The target is the aspartate carbamoyltransferase regulatory chain.

Target sequence: MEKKKELTVSAIENGTVIDHIPADKVFQVVKILGLDRVSTPVYFGINVESKKYGTKGFIKASNKYFETEDVNKIALVAPTASIIEIKDFEVVNKQTVTIPDSIEHIVKCFNPNCVTNKEHDVPTKFTVIKDAQGNIKLHCHYCEKNTTQDKLEFI

Starting nanobody, numbered sequentially: EVQLQASGGGLVQAGGSLRLSCAASGRLFSDSAMAWFRQAPGKEREFVTAISLDNGYTSYTDSVKGRFTISRDNAKNTVYLEMNSLKPEDTAVYYCATGDLEIGPDGVDEEDVDYWGQGTQVTVSS

In silico complex, binder last:
Amino acid sequence: MEKKKELTVSAIENGTVIDHIPADKVFQVVKILGLDRVSTPVYFGINVESKKYGTKGFIKASNKYFETEDVNKIALVAPTASIIEIKDFEVVNKQTVTIPDSIEHIVKCFNPNCVTNKEHDVPTKFTVIKDAQGNIKLHCHYCEKNTTQDKLEFI
Amino acid sequence: EVQLQASGGGLVQAGGSLRLSCAASGRLFSDSAMAWFRQAPGKEREFVTAISLDNGYTSYTDSVKGRFTISRDNAKNTVYLEMNSLKPEDTAVYYCATGDLEIGPDGVDEEDVDYWGQGTQVTVSS
């Protein structure tokens, strides 16, 4: 009888697990957190079965803990995500990401005519707007146009 | 559609050790967790420990930290609870549980459990 084989990733002793990432967003989250440039172990999975979401992704970053600005980047890309802090193989903190009310500098305005795209040192600034369906848009402080989530471009 | 079989309970002297097993049959999703709860006579059922099936992180109630260790064998869909330095206050029926359980530093919410085992009696004599 052939046993069903499952791909498993080792538990991390210390660090952060980012769980319940939309399956197609794992690599984007790796990139925006700079995890492709670290020397400590990073493990991830995509298209993992999830009862709650159908499929999901995850990231395990050994010996890494993330600050509020990093959590805000995750919330913009992966609003379903949970941030789980691990010490000595035990959960010591857990939070569901919170979509911030405003975003500065980390997202480019999609409007090529925006002053933030035309002038050298004008950082972007957005107000986060949530609609009745729970979708978010970034309202640009300068050109007043809205960027949808599918058009986000991180600086 | 998931069935849980807990075993390994018994009578043991204070300071002794026991190993509980919980074998799951049926399909478990990768974001499931397996947990142990216990219910002492006259008390409400309480969280003991849990382990995430996909990520391996754990949580323990304070009264068992350092004495109990949860582990898993994903190939067999089985979790184990190694109980050392047992105390009379550990006397309870121990239940294994599974579901879409969100493990936090304070454990898991009993209301989120999808499936319960029958329980196994642990009795610690002084």

All structures and binding outcomes here are computed predictions, not experimental measurements.

## Round 1: I103G

I103G removes a CDR3 side chain that grazes target Val91 and Lys94. Introduced into this binder, it is a predicted setback for binding. No reliable pose emerges, so the starting design remains the template. Glycine may make the loop too flexible.

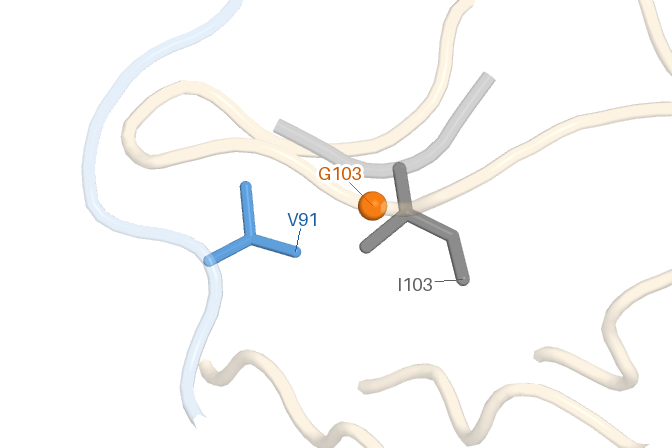
I103G beside target Val91, with the old side chain gray, the new one orange and target residues blue. Only one of the repeated predictions is pictured each time, with dashes for its possible hydrogen bonds; only those that persist from model to model count as bonds in the text.

## Round 2: N55L

N55L replaces a CDR2 asparagine that packs against and hydrogen-bonds to target Lys60. The variant is predicted to bind more tightly and becomes the template. Leucine keeps the backbone hydrogen bond and packs on target Phe58 and Lys60, suggesting that this strand surface rewards nonpolar contact.

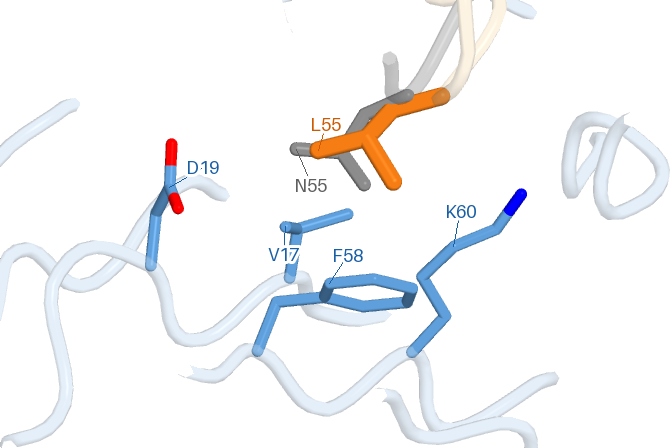
N55L with target Val17, Asp19, Phe58 and Lys60.

## Round 3: F29Y, G56F, Y57T, I103R

These substitutions span all three CDRs. Binder Phe29 packs on target Glu49 and Lys51, and binder Tyr57 on Ile84, Ile86 and Val91, while binder Gly56 and Ile103 make only glancing contact. Predicted binding strength is far lower than for the template. The complex cannot be modelled confidently, and no single substitution can be blamed.

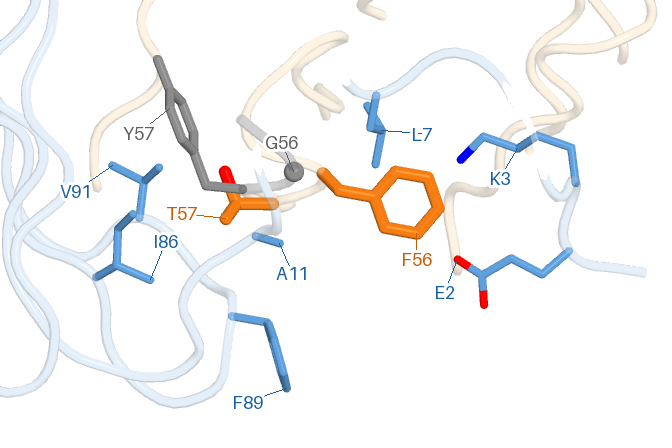
Y57T and G56F with target residues including Ala11, Ile86, Phe89 and Val91.

## Round 4: Y57R

Y57R alone replaces the CDR2 ring lying on target Ile84, Ile86 and Val91. It is a computed setback for binding, with no dependable pose. A charged, flexible side chain probably suits these hydrophobic strand residues poorly.

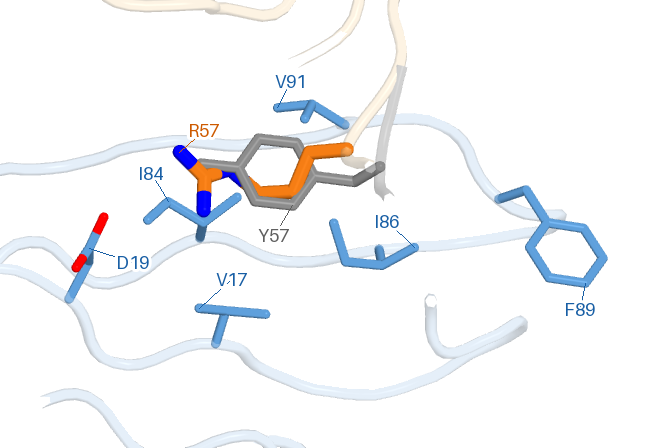
Y57R with target residues including Ile84, Ile86 and Val91.

## Round 5: L53V

L53V shortens a CDR2 residue with no stable target contact. The variant is expected to bind about as tightly as the template, which is retained. Valine makes no lasting contact either, which likely explains the indifference.

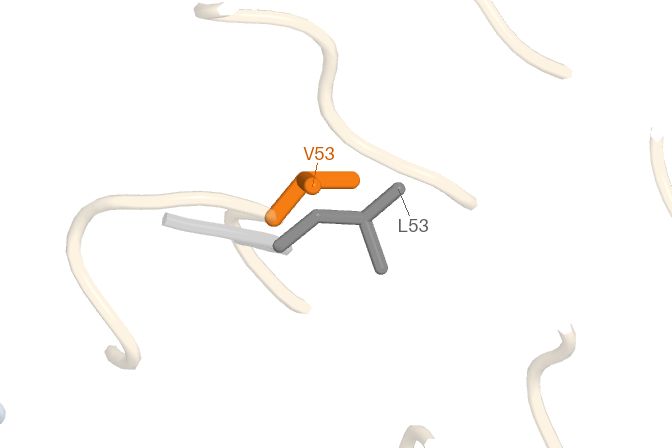
L53V, with no target residue close enough to draw.

## Round 6: F29I, D31F, L55E, D100Q

These substitutions alter binder Phe29, which rests on target Glu49 and Lys51; Asp31, salt-bridged to target Lys56; Leu55, packed on target Phe58 and Lys60; and Asp100, hydrogen-bonded to target Ser50. Modelled binding is far weaker, and the pose is unresolved. Losing the salt bridge or placing glutamate near target Asp19 could each contribute.

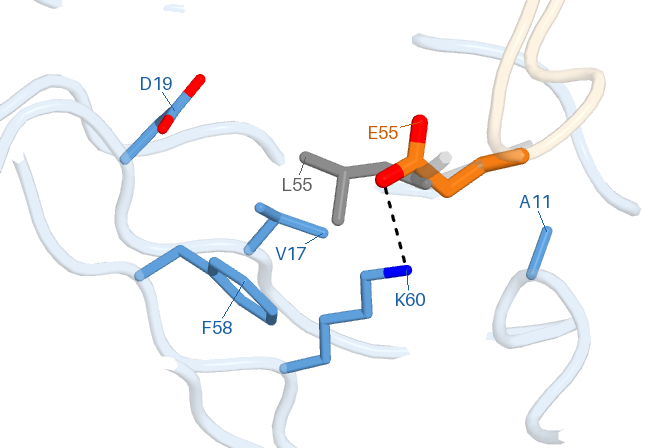
L55E with target Ala11, Val17, Asp19, Phe58 and Lys60.

## Round 7: I103V

I103V trims the CDR3 isoleucine that brushes target Ile84, Val91 and Lys94. The change is predicted to be neutral and is not kept. Valine still skims Val91 and Lys94 and, unlike glycine, may preserve the loop's shape.

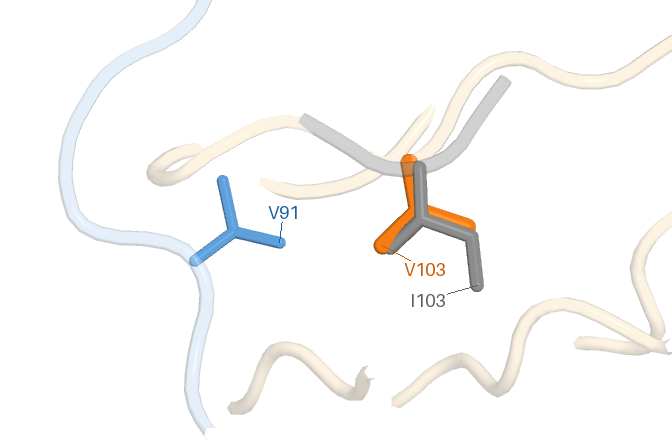
I103V beside target Val91.

## Round 8: R27Y

R27Y replaces a CDR1 arginine salt-bridged to Glu49 in a target loop. The variant binds more tightly in the model and becomes the template. Tyrosine hydrogen-bonds to Glu49, and binder Ser30 gains a backbone hydrogen bond to the same residue. The less flexible side chain may seat CDR1 better.

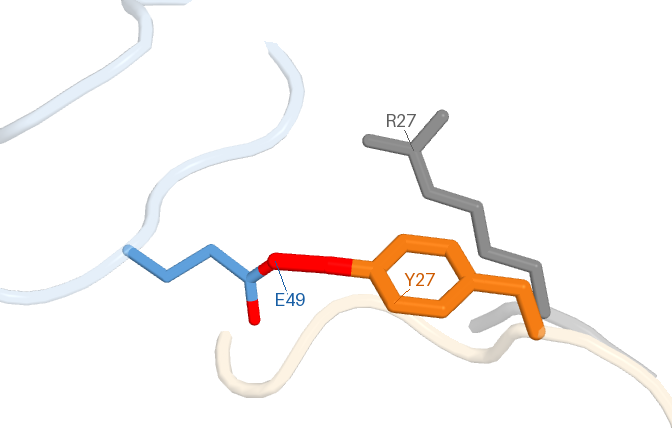
R27Y with target Glu49, the old binder laid onto the new pose.

## Round 9: L55F, Y57N, E102L, D114T

Here binder Leu55 and Tyr57, both packed on the target's strands, change together with CDR3 Glu102 and Asp114, salt-bridged to target Lys94 and Lys51 respectively. Predicted binding strength is lower than for the template. Binder Phe55 extends its packing to target Val17, but both salt bridges disappear. Binder Asn57 hydrogen-bonds to the target's Ile12 backbone and keeps only Ile86 as a packing partner. The losses plausibly outweigh the gains.

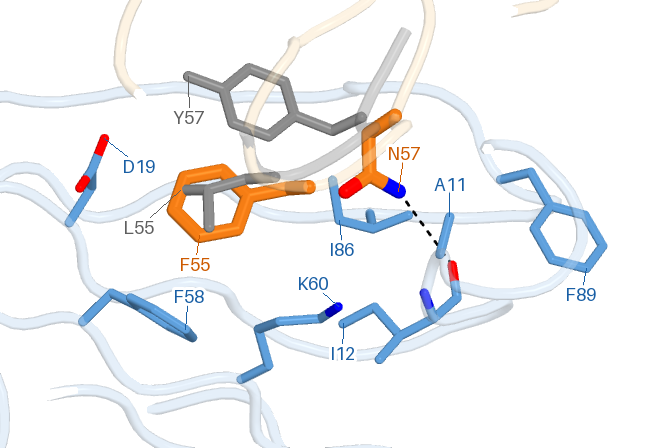
L55F and Y57N with target residues including Ile12, Phe58, Lys60 and Ile86.

## Round 10: L55R

L55R puts a charge where CDR2 leucine packs on target Asp19, Phe58 and Lys60. It is an expected setback for binding. Arginine forms a salt bridge with Asp19 but loses the Phe58 contact and approaches the like-charged target Lys56. Nonpolar packing appears more valuable here than an ion pair.

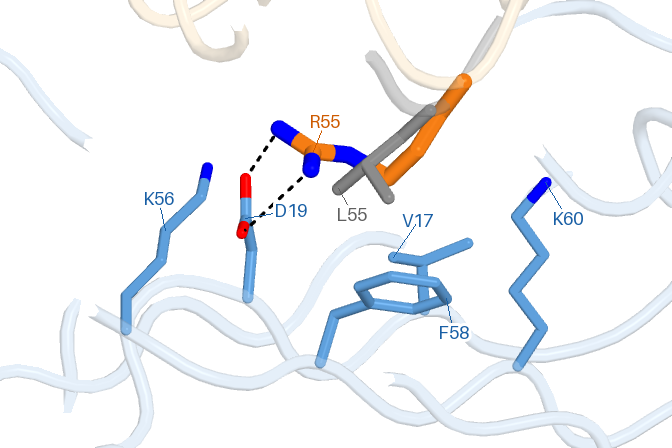
L55R with target Val17, Asp19, Lys56, Phe58 and Lys60.

## Round 11: G104D

G104D adds an acidic side chain where CDR3 glycine lightly touches target Val91 and Lys94. The variant is computed to bind more tightly and becomes the template. Aspartate's contacts are just as faint and do not explain the gain, although attraction to Lys94 is possible.

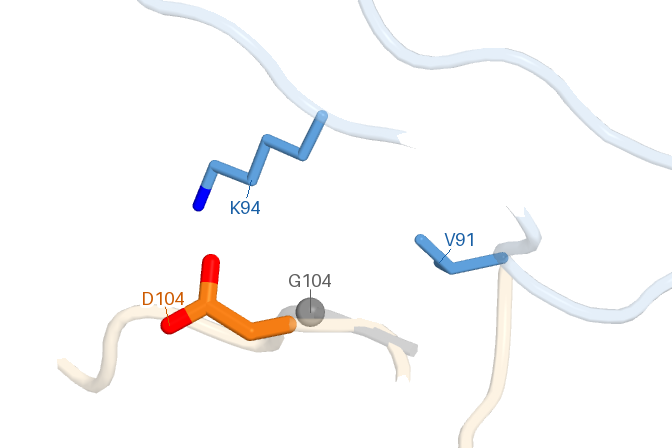
G104D with target Val91 and Lys94.

## Round 12: Y27V, F29K, S30T, L53F

The CDR1 residues Tyr27, Phe29 and Ser30 all contact target Glu49, while CDR2 Leu53 grazes target Thr8. With all four replaced, modelled binding strength is far lower. Binder Val27 and Phe53 find no lasting partner, binder Lys29 packs only on target Lys51, and binder Thr30 rests on target Leu7. Losing the hold on Glu49 is a likely cause.

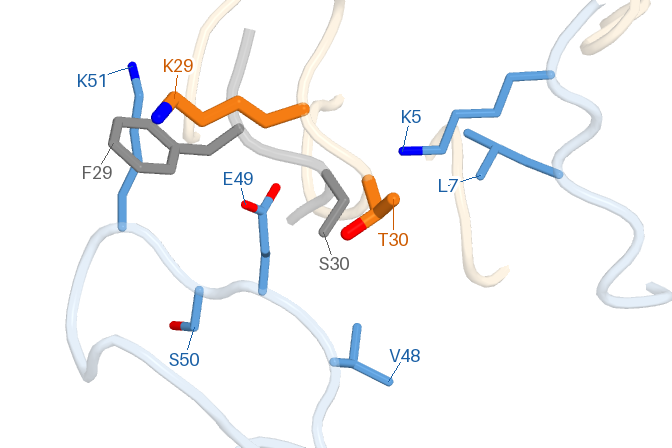
S30T and F29K with target residues including Leu7, Glu49 and Lys51.

## Round 13: D100Q

D100Q removes a CDR3 charge at the edge of target Lys51 and Lys52. The predicted effect is neutral, and the template stands. Glutamine packs on Lys51, but binder Asp114 loses its salt bridge to that lysine, so the effects may cancel.

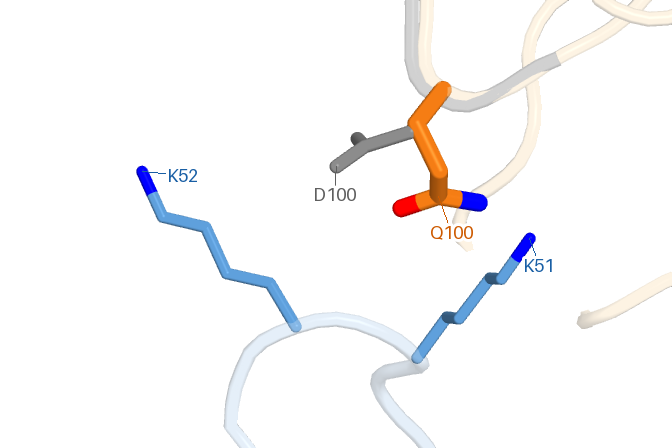
D100Q with target Lys51 and Lys52.

## Round 14: L53G, D54S, D100E, I103L

Of the binder residues replaced, CDR2 Asp54 is salt-bridged to target Lys56, whereas Leu53, Asp100 and Ile103 only skim the target. The variant is predicted to bind less tightly. Binder Glu100 hydrogen-bonds to target Ser50 and the Lys51 backbone, and binder Asp31 pairs with Lys56. However, Asp31 loses target Ser50, and binder Ser30 loses target Glu49. A weakened CDR1 hold may be responsible.

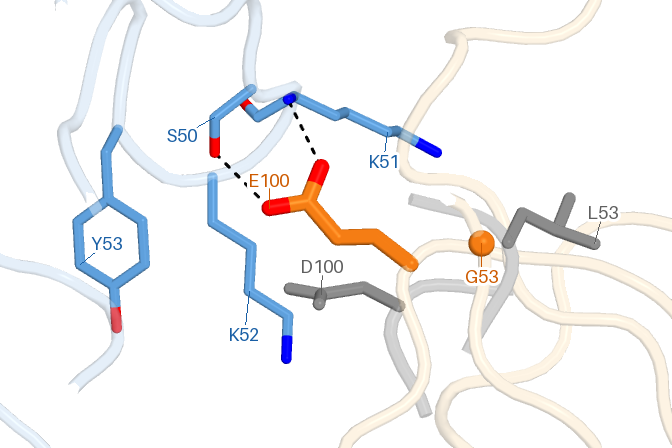
D100E and L53G with target Ser50, Lys51, Lys52 and Tyr53.

## Round 15: L28Y, F29L, S30G, Y57K

Binder Leu28 has no regular partner, Phe29 and Ser30 engage the target's Glu49 loop, and Tyr57 covers target Ile84, Ile86 and Val91. Computed binding strength for this variant is far lower, and no credible pose is found. Lysine at binder position 57 may repeat arginine's mismatch, but the CDR1 changes could also matter.

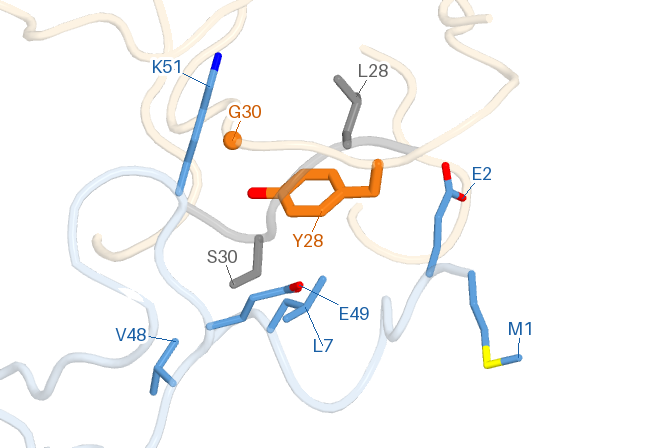
L28Y and S30G with target residues including Leu7, Glu49 and Lys51, the variant laid onto the earlier pose.

## Round 16: D54L, D100Q, I103L, D112E

Binder Asp54 pairs with target Lys56, while in CDR3 Asp100 and Ile103 make marginal contact and Asp112 makes no stable contact. Together, the substitutions are a predicted improvement for binding, and all enter the template. Binder Leu54 packs on target Phe58, and binder Asp31 forms a salt bridge to Lys56. Binder Gln100 packs on target Lys51 and hydrogen-bonds to the Lys52 backbone. Added hydrophobic contact is a plausible cause, but D54L is never tested alone.

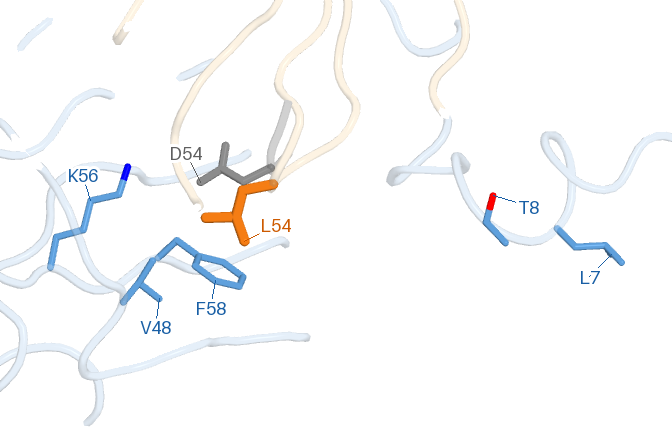
D54L with target Leu7, Thr8, Val48, Lys56 and Phe58.

## Round 17: P105L

P105L replaces a CDR3 proline lying along target Val91, Val92 and Asn93. The variant is expected to bind less tightly than the template. Leucine retains only Val92, and binder Asp104 loses a salt bridge to target Lys94. Proline's rigidity probably aligns the loop with this strand.

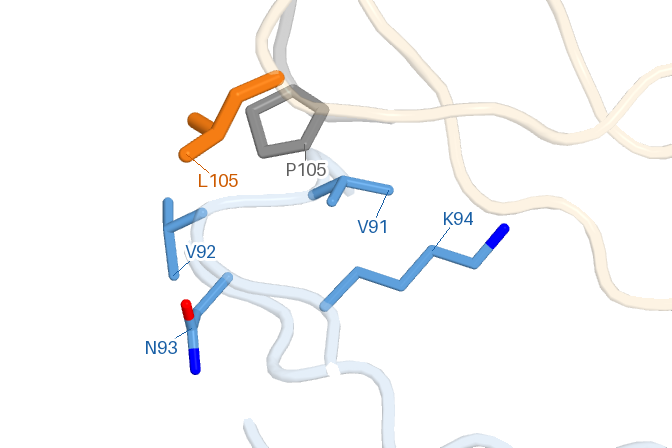
P105L with target Val91, Val92, Asn93 and Lys94.

## Round 18: L103R

L103R changes the CDR3 leucine that brushes target Val91 and Lys94. Predicted binding strength is far lower, with no trustworthy pose. Arginine's length and its positive charge near Lys94 may disrupt the loop's fit.

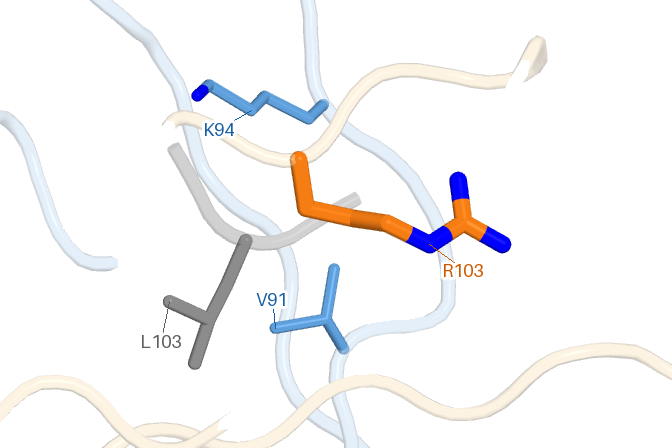
L103R with target Val91 and Lys94.

## Final design

The best design is the round 16 template, carrying R27Y, D54L, N55L, D100Q, I103L, G104D and D112E. It is predicted to bind far better than the starting nanobody, with moderate confidence in the modelled interface.

Final sequence: EVQLQASGGGLVQAGGSLRLSCAASGYLFSDSAMAWFRQAPGKEREFVTAISLLLGYTSYTDSVKGRFTISRDNAKNTVYLEMNSLKPEDTAVYYCATGQLELDPDGVDEEEVDYWGQGTQVTVSS

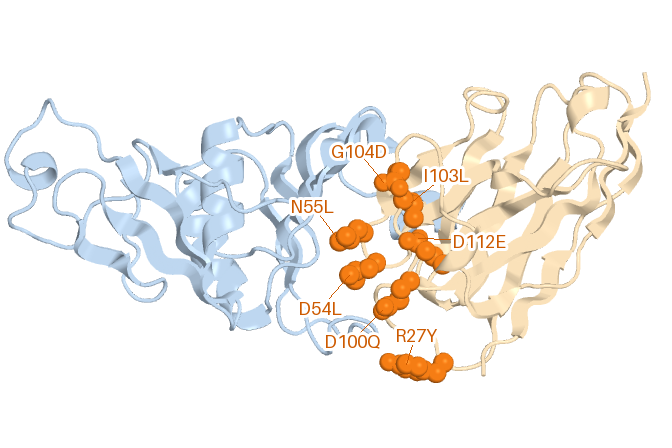
The final complex, with the target pale blue, the binder pale orange and side chains that differ from the start as orange spheres.

## What the predictions favor

On the target's strands, the predictions favor uncharged packing from CDR2: leucine at 55 against target Phe58 and Lys60, tyrosine at 57 against target Val17, Ile84 and Ile86, and, less certainly, leucine at 54. Binder Thr58, never varied, pairs its backbone with target Phe89 and Val91.

At the target's Glu49–Lys51 loop, they favor tyrosine over arginine at binder position 27. Binder Phe29, Ser30 and Asp31 complete that hold, although none is tested singly.

In CDR3, they favor a medium aliphatic residue at 103, aspartate at 104 and proline at 105. In the final model, binder Glu102 and Asp104 pair with target Lys94, and binder Asp114 with target Lys51.

The changes to avoid in the binder are arginine at 55, 57 or 103, glycine at 103, leucine at 105, and combinations that strip CDR1 of its Glu49 contacts.